Client: My target is tRNA pseudouridine synthase A from Bradymonadales, possibly just one domain: MPLIRLHIAYDGTNYHGWQIQPNARTVEGELMRAVMRIIHTDEPIKVQGASRTDAGVHALGQVAHFRHESARTVWDFVRGLNALTDDDLLVTRASEVDDSFHARHTARGKIYCYRIWNHRFVNPFDARTSWQVGPALDFDAMRAAAAHLIGTHDFSAFRAGDCASPTTVRCIQRIEIRATGTLVEIEVEGTAFLKNMVRIIVGTLVDVAHARQSAESVKRAVASGRRSDAGHTAPAAGLTLVKIHYPDHPWPQSEPSIGGSHG

My starting design is this 77-residue minibinder: HKITLDVPAIREHLAGFGDQKLAIWERVLMYLRGSLERKLAAGDDEHRPENEAMLRSTRLALATVRAQQRANARAAQ

The two are predicted to dock like this:
């Protein structure tokens, strides 16, 4: 049975997250419905995602896989999925992969980017994909706080109260804060993340940047594991899943339509 | 010998996309472009020839998406 890997981007605004659920429009649900139509089956086809993005969270580089027993080609899926899904969902690539691939289990790391519009007035061009924050941010304090989160820690203080994960130890490899005029981008790279983790981290960093808590308080939040020692949860709209790392399953370099030059 | 991007074929695919799919693809390409530019500027170029080729392809794809966005905007007037 062929195993197909998908690279997917979406505006999450009008989705109730990735994970299929009753009576809700979800990214997984729309992809499953479209795959079933492309291969002409009434059997539910599991579209397994690498990351379960929360309601309203966006993606530029979500990865998923599914199995099928049809004669459809990779190109049939790229064209069909884009034709059968709404305008807020885009399949950018697909490939056939061997049975050792798993979208979640063979992922070795993920990058999220959180976008803040640091200005008193809303920018209508960025409003859907950013969090508007009026007061100026103290970036030195913000970076000092972020430094306490790098590495392997128990992140119990930085998860949603209803997080069902049996484990809370995670590794953040990098937090990079970039400011370009009024646009602030916080890039967080780690092996895996707890429910709401990046949004709680960002909310905490903003609270520090506004002096509502100290940079050292972040160290105390990690040590205590208490959610009440962390800051507020940043809005979903600012968060985008931008990349997932698969060093053992790189994307094929060439495609039938890959451009280039003559050598 | 394979070509990384085929501009006429890319343009044909994009003509069927709505404004939001085009905007999403633009954001994907802008993120990739920024990431590649930062790697090359920082001297982190372990894979320099591959990164340079991908940056050229990304810039071409981005220009193609933006041309389609302008064409769609003119048609809507």
């Amino acid at each position: 049975m062929p195993l197909i890997r998908l690279h997917i981007a979406y505006d999450g605004t009008n989705y109730h997250g990735w994970q299929i659920q009753p009576n809700a429009r979800t990214v997984e649900g729309e992809l499953m419905r479209a795959v079933m139509r492309i291969i002409h089956t009434d059997e539910p086809i599991k579209v397994q995602g690498a990351s379960r993005t929360d309601a309203g969270v966006h993606a530029l580089g979500q990865v998923a896989h599914f199995r099928h027993e049809s004669a459809r080609t990779v190109w049939d899926f790229v064209r069909g999925l884009n034709a059968l899904t709404d305008d807020d969902l885009l399949v950018t690539r697909a490939s056939e992969v061997d049975d050792s691939f798993h979208a979640r289990h063979t992922a070795r790391g993920k990058i999220y980017c959180y976008r803040i519009w640091n200005h008193r007035f809303v920018n209508p061009f960025d409003a859907r994909t950013s969090w508007q924050v009026g007061p100026a941010l103290d970036f030195d304090a913000m970076r000092a706080a972020a430094a306490h989160l790098i590495g392997t820690h128990d992140f119990s203080a930085f998860r949603a109260g209803d997080c069902a994960s049996p484990t809370t130890v995670r590794c953040i490899q990098r937090i990079e804060i970039r400011a370009t005029g009024t646009l602030v981008e916080i890039e967080v790279e780690g092996t895996a993340f707890l429910k709401n983790m990046v949004r709680i981290i960002v909310g905490t960093l903003v609270d520090v940047a506004h002096a509502r808590q100290s940079a050292e308080s972040v160290k105390r939040a990690v040590a205590s594991g208490r959610r009440s020692d962390a800051g507020h949860t940043a809005p979903a709209a600012g968060l985008t899943l931008v990349k997932i790392h698969y060093p053992d399953h790189p994307w094929p370099q060439s495609e039938p339509s890959i451009g280039g030059s003559h050598g | 010998h394979k070509i990384t991007l085929d501009v006429p074929a890319i343009r044909e695919h994009l003509a069927g996309f709505g404004d939001q799919k085009l905007a999403i693809w633009e954001r994907v390409l802008m993120y990739l472009r920024g990431s590649l530019e930062r790697k090359l500027a920082a001297g982190d170029d372990e894979h320099r020839p591959e990164n340079e080729a991908m940056l050229r392809s990304t810039r071409l794809a981005l220009a193609t998406v933006r041309a389609q966005q302008r064409a769609n905007a003119r048609a809507a007037q």

Where do they meet?

Consultant: Mainly along the binder's second helix, which lies across the target's Ala9, Tyr10, Leu60, Leu90 and Val242, beside an acidic loop containing Asp86, Asp87 and Asp88. The binder's opening loop reaches the target's C-terminal tail. All structures and binding outcomes here are computed, with no experiments behind them.

Client: The starting design is the current lead, and its Ile3 rests against the target's Gly259 and Gly260. Should I worry that Ile3Thr might wreck binding?

Consultant: No, predicted binding is about the same, so the lead stays. The binder shifts, and Thr3 only grazes the target's Ala94 and Ser95. Isoleucine's contact with the tail probably contributes little.

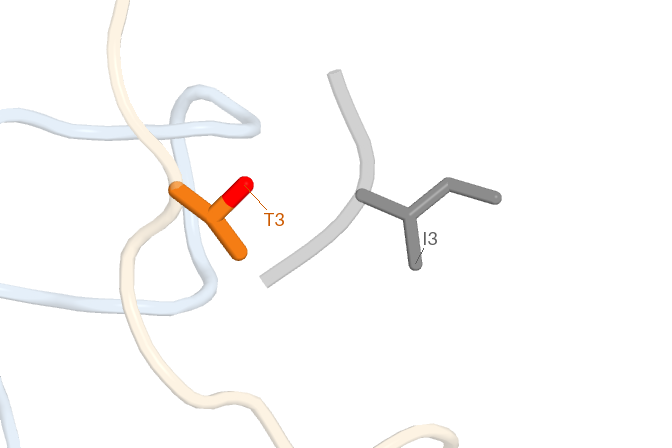
Ile3Thr, with the old side chain gray and the new one orange; target residues, blue in other close-ups, are too distant to appear. These views use one predicted model apiece and draw its polar contacts as dashes; the description keeps to bonds found in a majority of the models.

Client: The binder's Tyr31, in the second helix, touches the target's Leu60 and Val242 and hydrogen-bonds to Glu187. Is Tyr31Val a worse binder than the current lead?

Consultant: Yes, it is predicted to bind far worse, with no reliable placement on the target. Valine has no hydroxyl to offer Glu187 and is probably too short to replace the ring's packing.

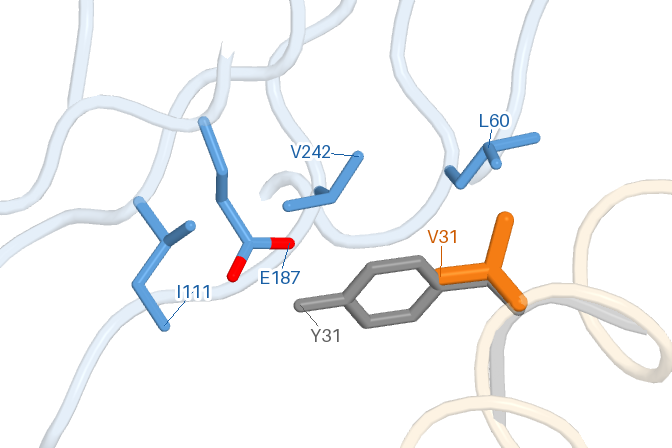
Tyr31Val overlaid on the lead's pose, near the target's Leu60, Ile111, Glu187 and Val242.

Client: On the same helix, Arg27 lies against the target's Leu60 and Thr129, near the similarly charged Arg115. Tighter or looser binding after Arg27Lys?

Consultant: Looser, by prediction, and the new contacts are uncertain. Lysine keeps the positive charge, so arginine's reach or flat guanidinium group may be what matters.

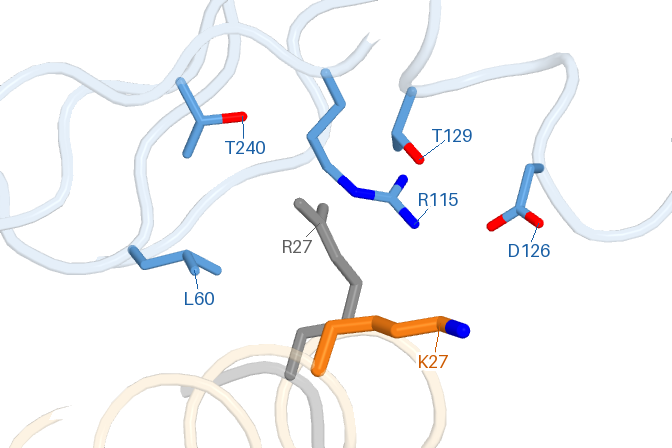
Arg27Lys overlaid on the lead's pose, near the target's Leu60, Arg115 and Thr129.

Client: Also on that helix, Ile24 nestles among the target's Ala9, Tyr10, Asp88 and Leu90. Might Ile24Val be expected to bind more poorly?

Consultant: Yes, much poorer binding is expected, and no dependable binding arrangement emerges. Valine is only one carbon smaller, which suggests this largely nonpolar pocket needs to be well filled.

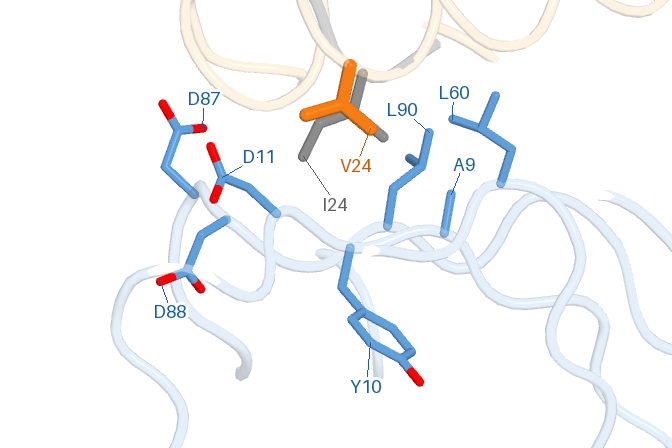
Ile24Val overlaid on the lead's pose, among the target's Ala9, Tyr10, Asp88 and Leu90.

Client: Back to the binder's Arg27, beside the target's Leu60, Thr129 and Arg115. Does Arg27Glu weaken or strengthen the association?

Consultant: It is predicted to weaken it, leaving the binder's position uncertain. Glutamate could in principle attract Arg115, but both positive and negative replacements lose ground, so arginine's packing probably matters more than charge.

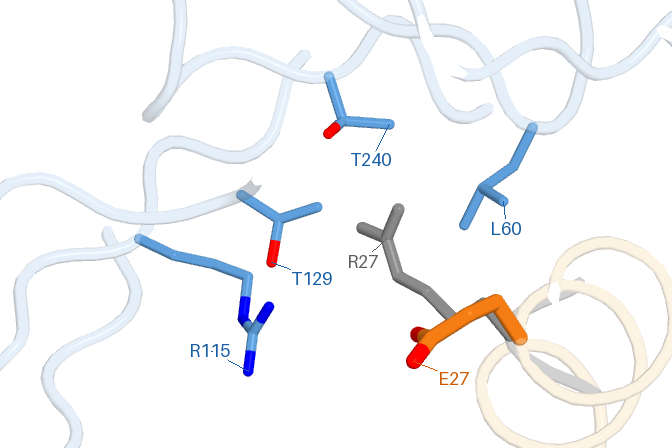
Arg27Glu with the target's Leu60, Arg115, Thr129 and Thr240.

Client: Tyr31Lys replaces the binder ring that meets the target's Leu60, Val242 and Glu187. Should I be worried about binding?

Consultant: Yes, it is predicted to worsen greatly, with no trustworthy contacts to describe. Lysine might pair with Glu187, but like valine it lacks the aromatic face and hydroxyl that seem to suit this spot.

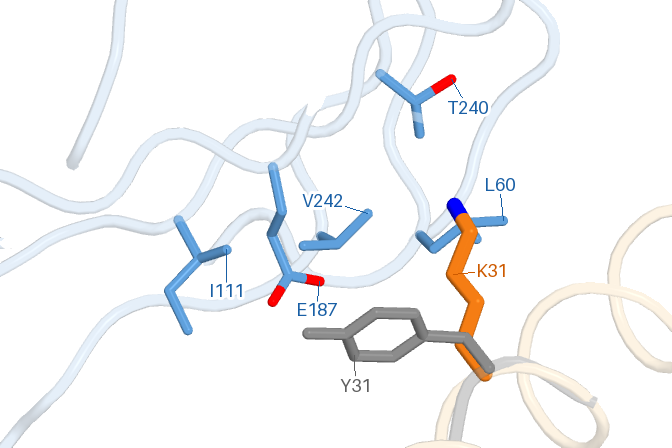
Tyr31Lys overlaid on the lead's pose, near the target's Leu60, Glu187 and Val242.

Client: Trp25, in the binder's second helix, leans on the target's Leu90. Does Trp25His bind worse than the current lead?

Consultant: Yes, modelled binding is worse, and the binder has no well-defined placement. The smaller, more polar ring probably covers that leucine less effectively.

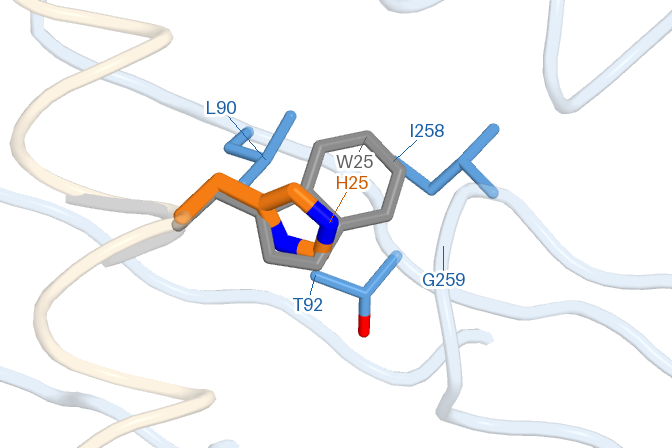
Trp25His with the target's Leu90, Thr92, Ile258 and Gly259.

Client: Ile3Phe enlarges the binder residue touching the target's Gly259 and Gly260. Tighter or looser?

Consultant: Neither, really, in the prediction. The binder shifts and Phe3 finds no lasting target contact, so the extra nonpolar surface apparently goes unused.

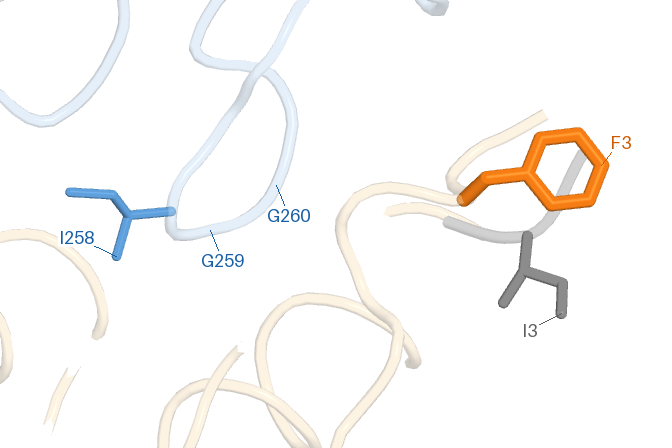
Ile3Phe with the target's Ile258, Gly259 and Gly260.

Client: Might Ile24Met bind more poorly, given the binder isoleucine's contacts with the target's Ala9, Tyr10, Asp88 and Leu90?

Consultant: No, similar binding is expected, so isoleucine stays. Met24 keeps those contacts except Ala9, and the binder shifts. Its His13 and Tyr31 gain hydrogen bonds to the target's Arg79 and Arg115 respectively, and its Val28 reaches Ala9. Meanwhile its Phe17 leaves the target's Leu90, and its Gly18 and Gln20 lose hydrogen bonds to Asp87 and Asp11 respectively. Methionine probably supplies the nonpolar bulk that valine lacks, with the other changes roughly cancelling.

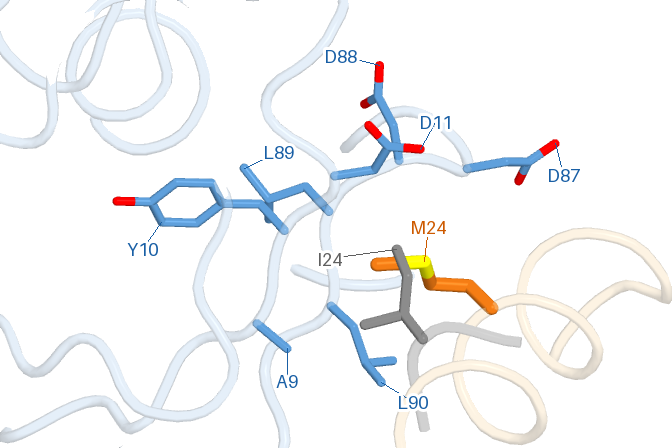
Ile24Met among the target's Ala9, Tyr10, Asp88 and Leu90.

Client: His1, at the binder's tip, has no stable target contact. Does His1Ser weaken or strengthen the association?

Consultant: It is predicted to do neither. The pose shifts, but serine is equally unengaged, as one might expect at a free chain end.

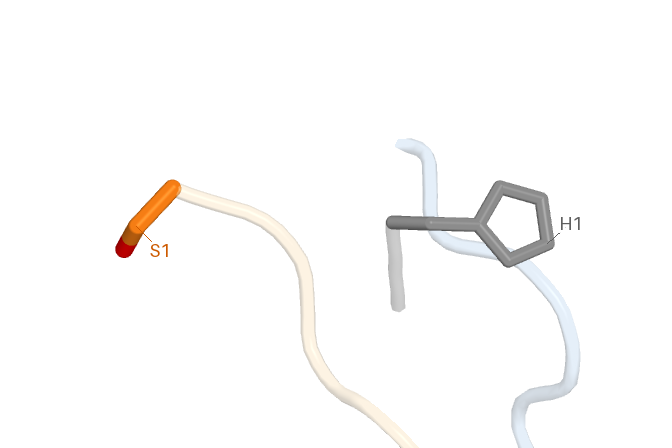
His1Ser, with no target residue near enough to draw.

Client: Should I worry about Ile3Arg, which puts a charge where the binder's isoleucine meets the target's Gly259 and Gly260?

Consultant: Yes, binding is predicted to worsen, and the placement becomes unreliable. Since threonine and phenylalanine are tolerated, the charge may be responsible, though the contacts don't show why.

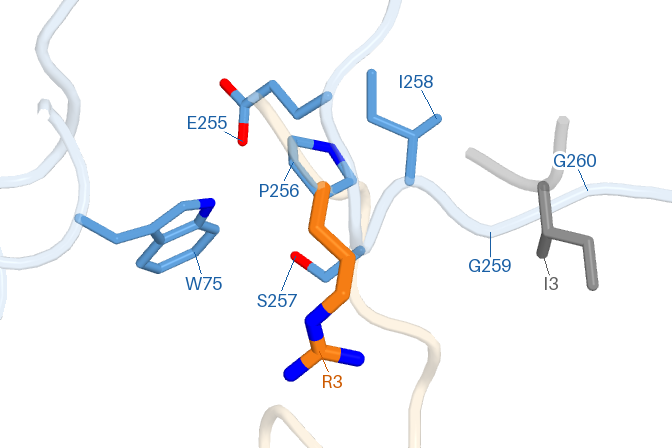
Ile3Arg overlaid on the lead's pose, near the target's Trp75, Glu255, Gly259 and Gly260.

Client: Lys21, in the binder's second helix, touches the target's Asn82 and Asp87. It hydrogen-bonds to the backbones of Asp86 and Leu89, while its own backbone bonds to Asp87. Is Lys21Leu a worse binder than the current lead?

Consultant: Yes, far worse by prediction, with no credible pose. Lysine's ammonium group can donate hydrogen bonds to backbone carbonyls. Leucine's side chain cannot, which likely removes an anchor.

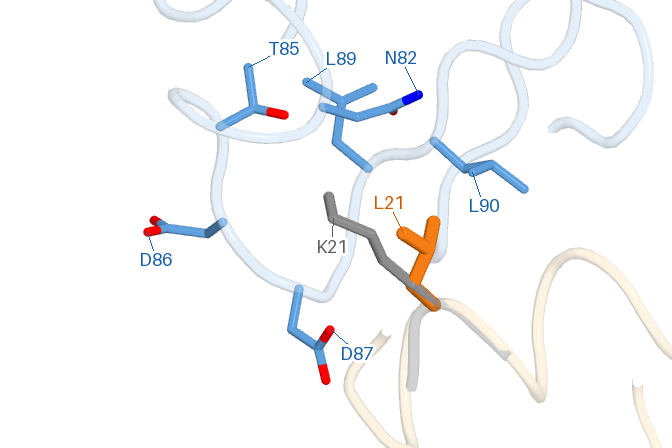
Lys21Leu overlaid on the lead's pose, near the target's Asn82, Asp86, Asp87 and Leu89.

Client: Lys21His replaces that same link to the target's Asp86, Asp87 and Leu89. Tighter or looser in this trial?

Consultant: Neither, as computed, and the lead stays. However, the binder adopts a different pose, with His21 touching and hydrogen-bonding to the target's Arg33. The tie is therefore no evidence that histidine can do lysine's job at the original site.

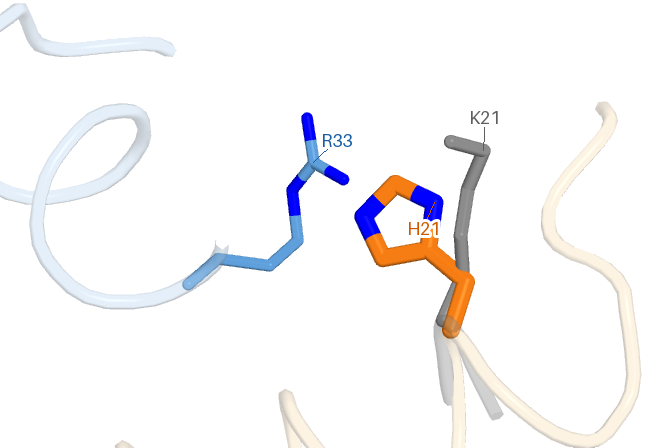
Lys21His with the target's Arg33, the old binder overlaid on the new pose.

Client: Might Ile24Arg bind more poorly? It replaces the binder's contact with the target's Ala9, Tyr10, Asp88 and Leu90.

Consultant: Yes, poorer binding is expected, though the loss is smaller than with valine. The new contacts are unclear. Arginine's long stem may partly fill the pocket while its charge suits the nonpolar walls badly.

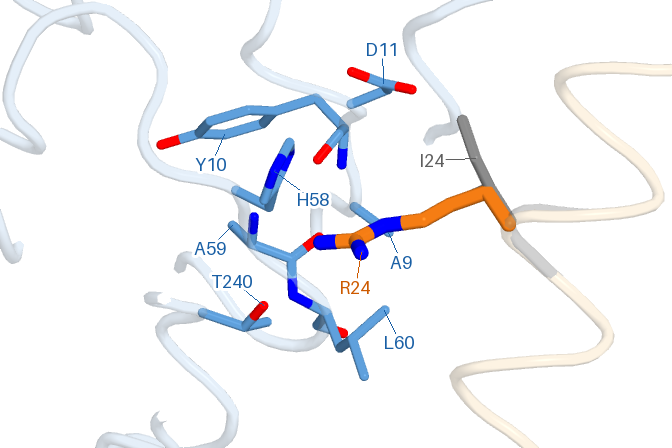
Ile24Arg overlaid on the lead's pose, near the target's Ala9, Tyr10, Asp11 and Leu60.

Client: Lys21Ser puts a small polar residue where the binder's lysine reaches the backbones of the target's Asp86 and Leu89. Does that weaken or strengthen the association?

Consultant: It weakens it greatly in the prediction, and no convincing arrangement emerges. Serine can hydrogen-bond but is short and uncharged. Together with leucine and histidine, it suggests that holding this site takes both reach and positive charge.

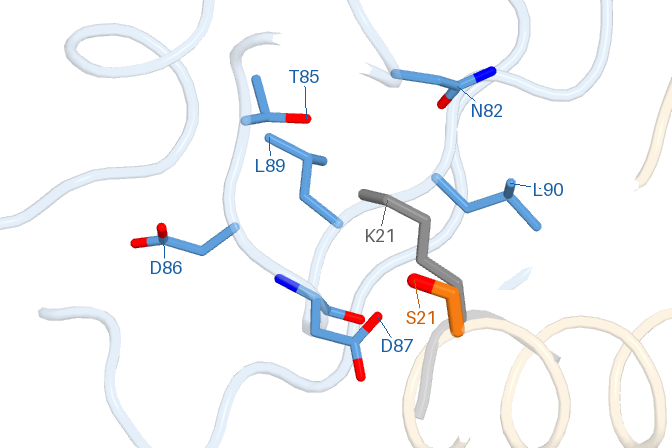
Lys21Ser overlaid on the lead's pose, near the target's Asn82, Thr85, Asp86 and Leu89.

Client: Glu50, in the binder's third helix, makes no persistent target contact. Should I worry that Glu50Arg might wreck binding?

Consultant: No, it is predicted to enhance it, and this variant becomes the current lead. The pose shifts, yet Arg50 has no regular partner on the target either, so direct contacts don't explain the gain. Reversing the charge might alter the binder's internal or longer-range electrostatics.

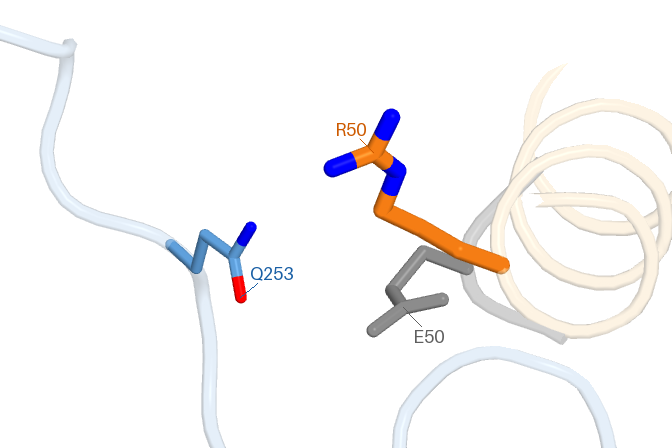
Glu50Arg with the target's Gln253.

Client: In this lead, Leu5 of the binder's opening loop rests on the target's Trp75. Does adding Leu5Glu make it a worse binder?

Consultant: No, it is predicted to bind far better, so the current lead now carries both substitutions. The binder shifts again, and Glu5 makes no sustained target contact. A water-friendly residue may let the loop settle more favorably, but the contacts alone don't account for so large a gain.

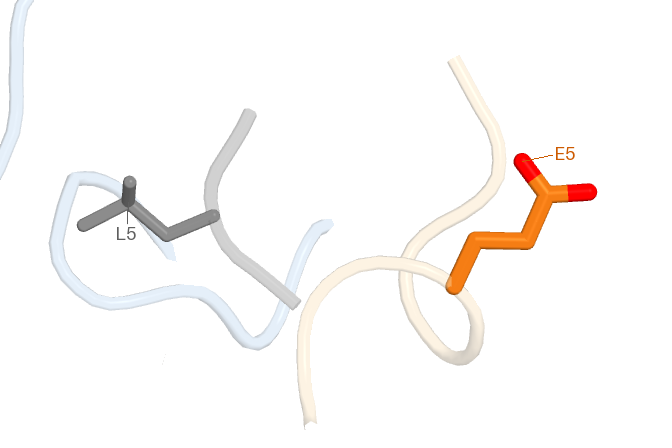
Leu5Glu, with no target residue near enough to draw.

Client: Ile10, in that lead's first helix, touches Ile258 in the target's tail. Tighter or looser after adding Ile10Phe?

Consultant: Tighter, by prediction, and the substitution is kept. Phe10 itself has no consistent target contact. As the pose shifts, the binder's Ile3 and His13 come against the target's Trp75, and its Lys21 gains a hydrogen bond to the backbone of the target's Asn82. The larger ring probably helps indirectly, by repositioning other residues.

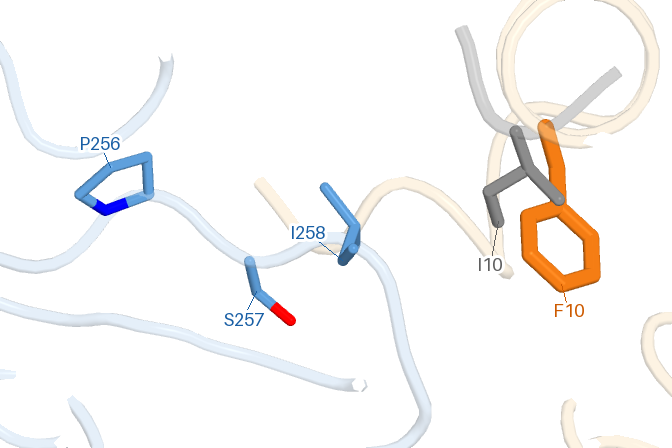
Ile10Phe with the target's Pro256, Ser257 and Ile258.

Client: Which design comes out best overall?

Consultant: Leu5Glu+Ile10Phe+Glu50Arg, which has a confidently modelled interface and is predicted to bind far better than the start. Its sequence is: HKITEDVPAFREHLAGFGDQKLAIWERVLMYLRGSLERKLAAGDDEHRPRNEAMLRSTRLALATVRAQQRANARAAQ

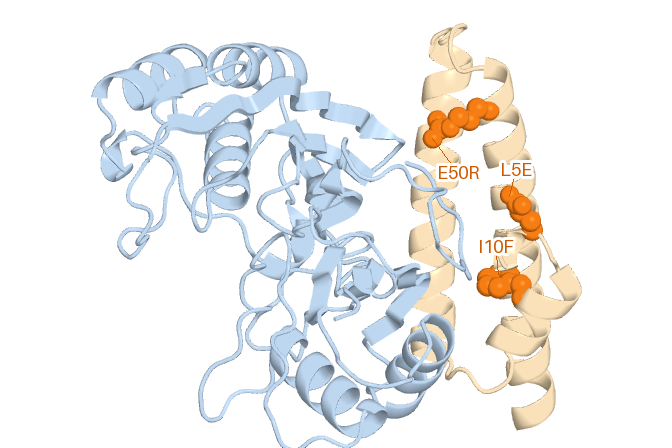
The whole final complex, with the target pale blue, the binder pale orange and the side chains of Leu5Glu+Ile10Phe+Glu50Arg as orange spheres.

Client: So what does this target want from a binder?

Consultant: The predictions favor an interface carried by the binder's second helix. At position 21 they favor lysine, long and positive, bonding to the target's backbone around the acidic loop. Position 24 needs enough nonpolar bulk, isoleucine or methionine, against the target's Tyr10 and Leu90. Position 31 suits tyrosine, which combines packing against the target's Val242 with a hydrogen bond to Glu187. Tryptophan at 25 covers the target's Leu90 and Thr92, and arginine at 27 lies along Leu60 and Thr129 despite the positive charge nearby.

Outside that helix, they favor Glu5, Phe10 and Arg50 in the binder, apparently for indirect reasons, since none keeps a hold on the target. Binder positions 1 and 3 allow some variety. They argue against arginine at 3 or 24, valine at 24, a smaller polar ring at 25, choosing position 27 by charge alone, and giving up the reach and hydrogen bonds of Lys21 or Tyr31.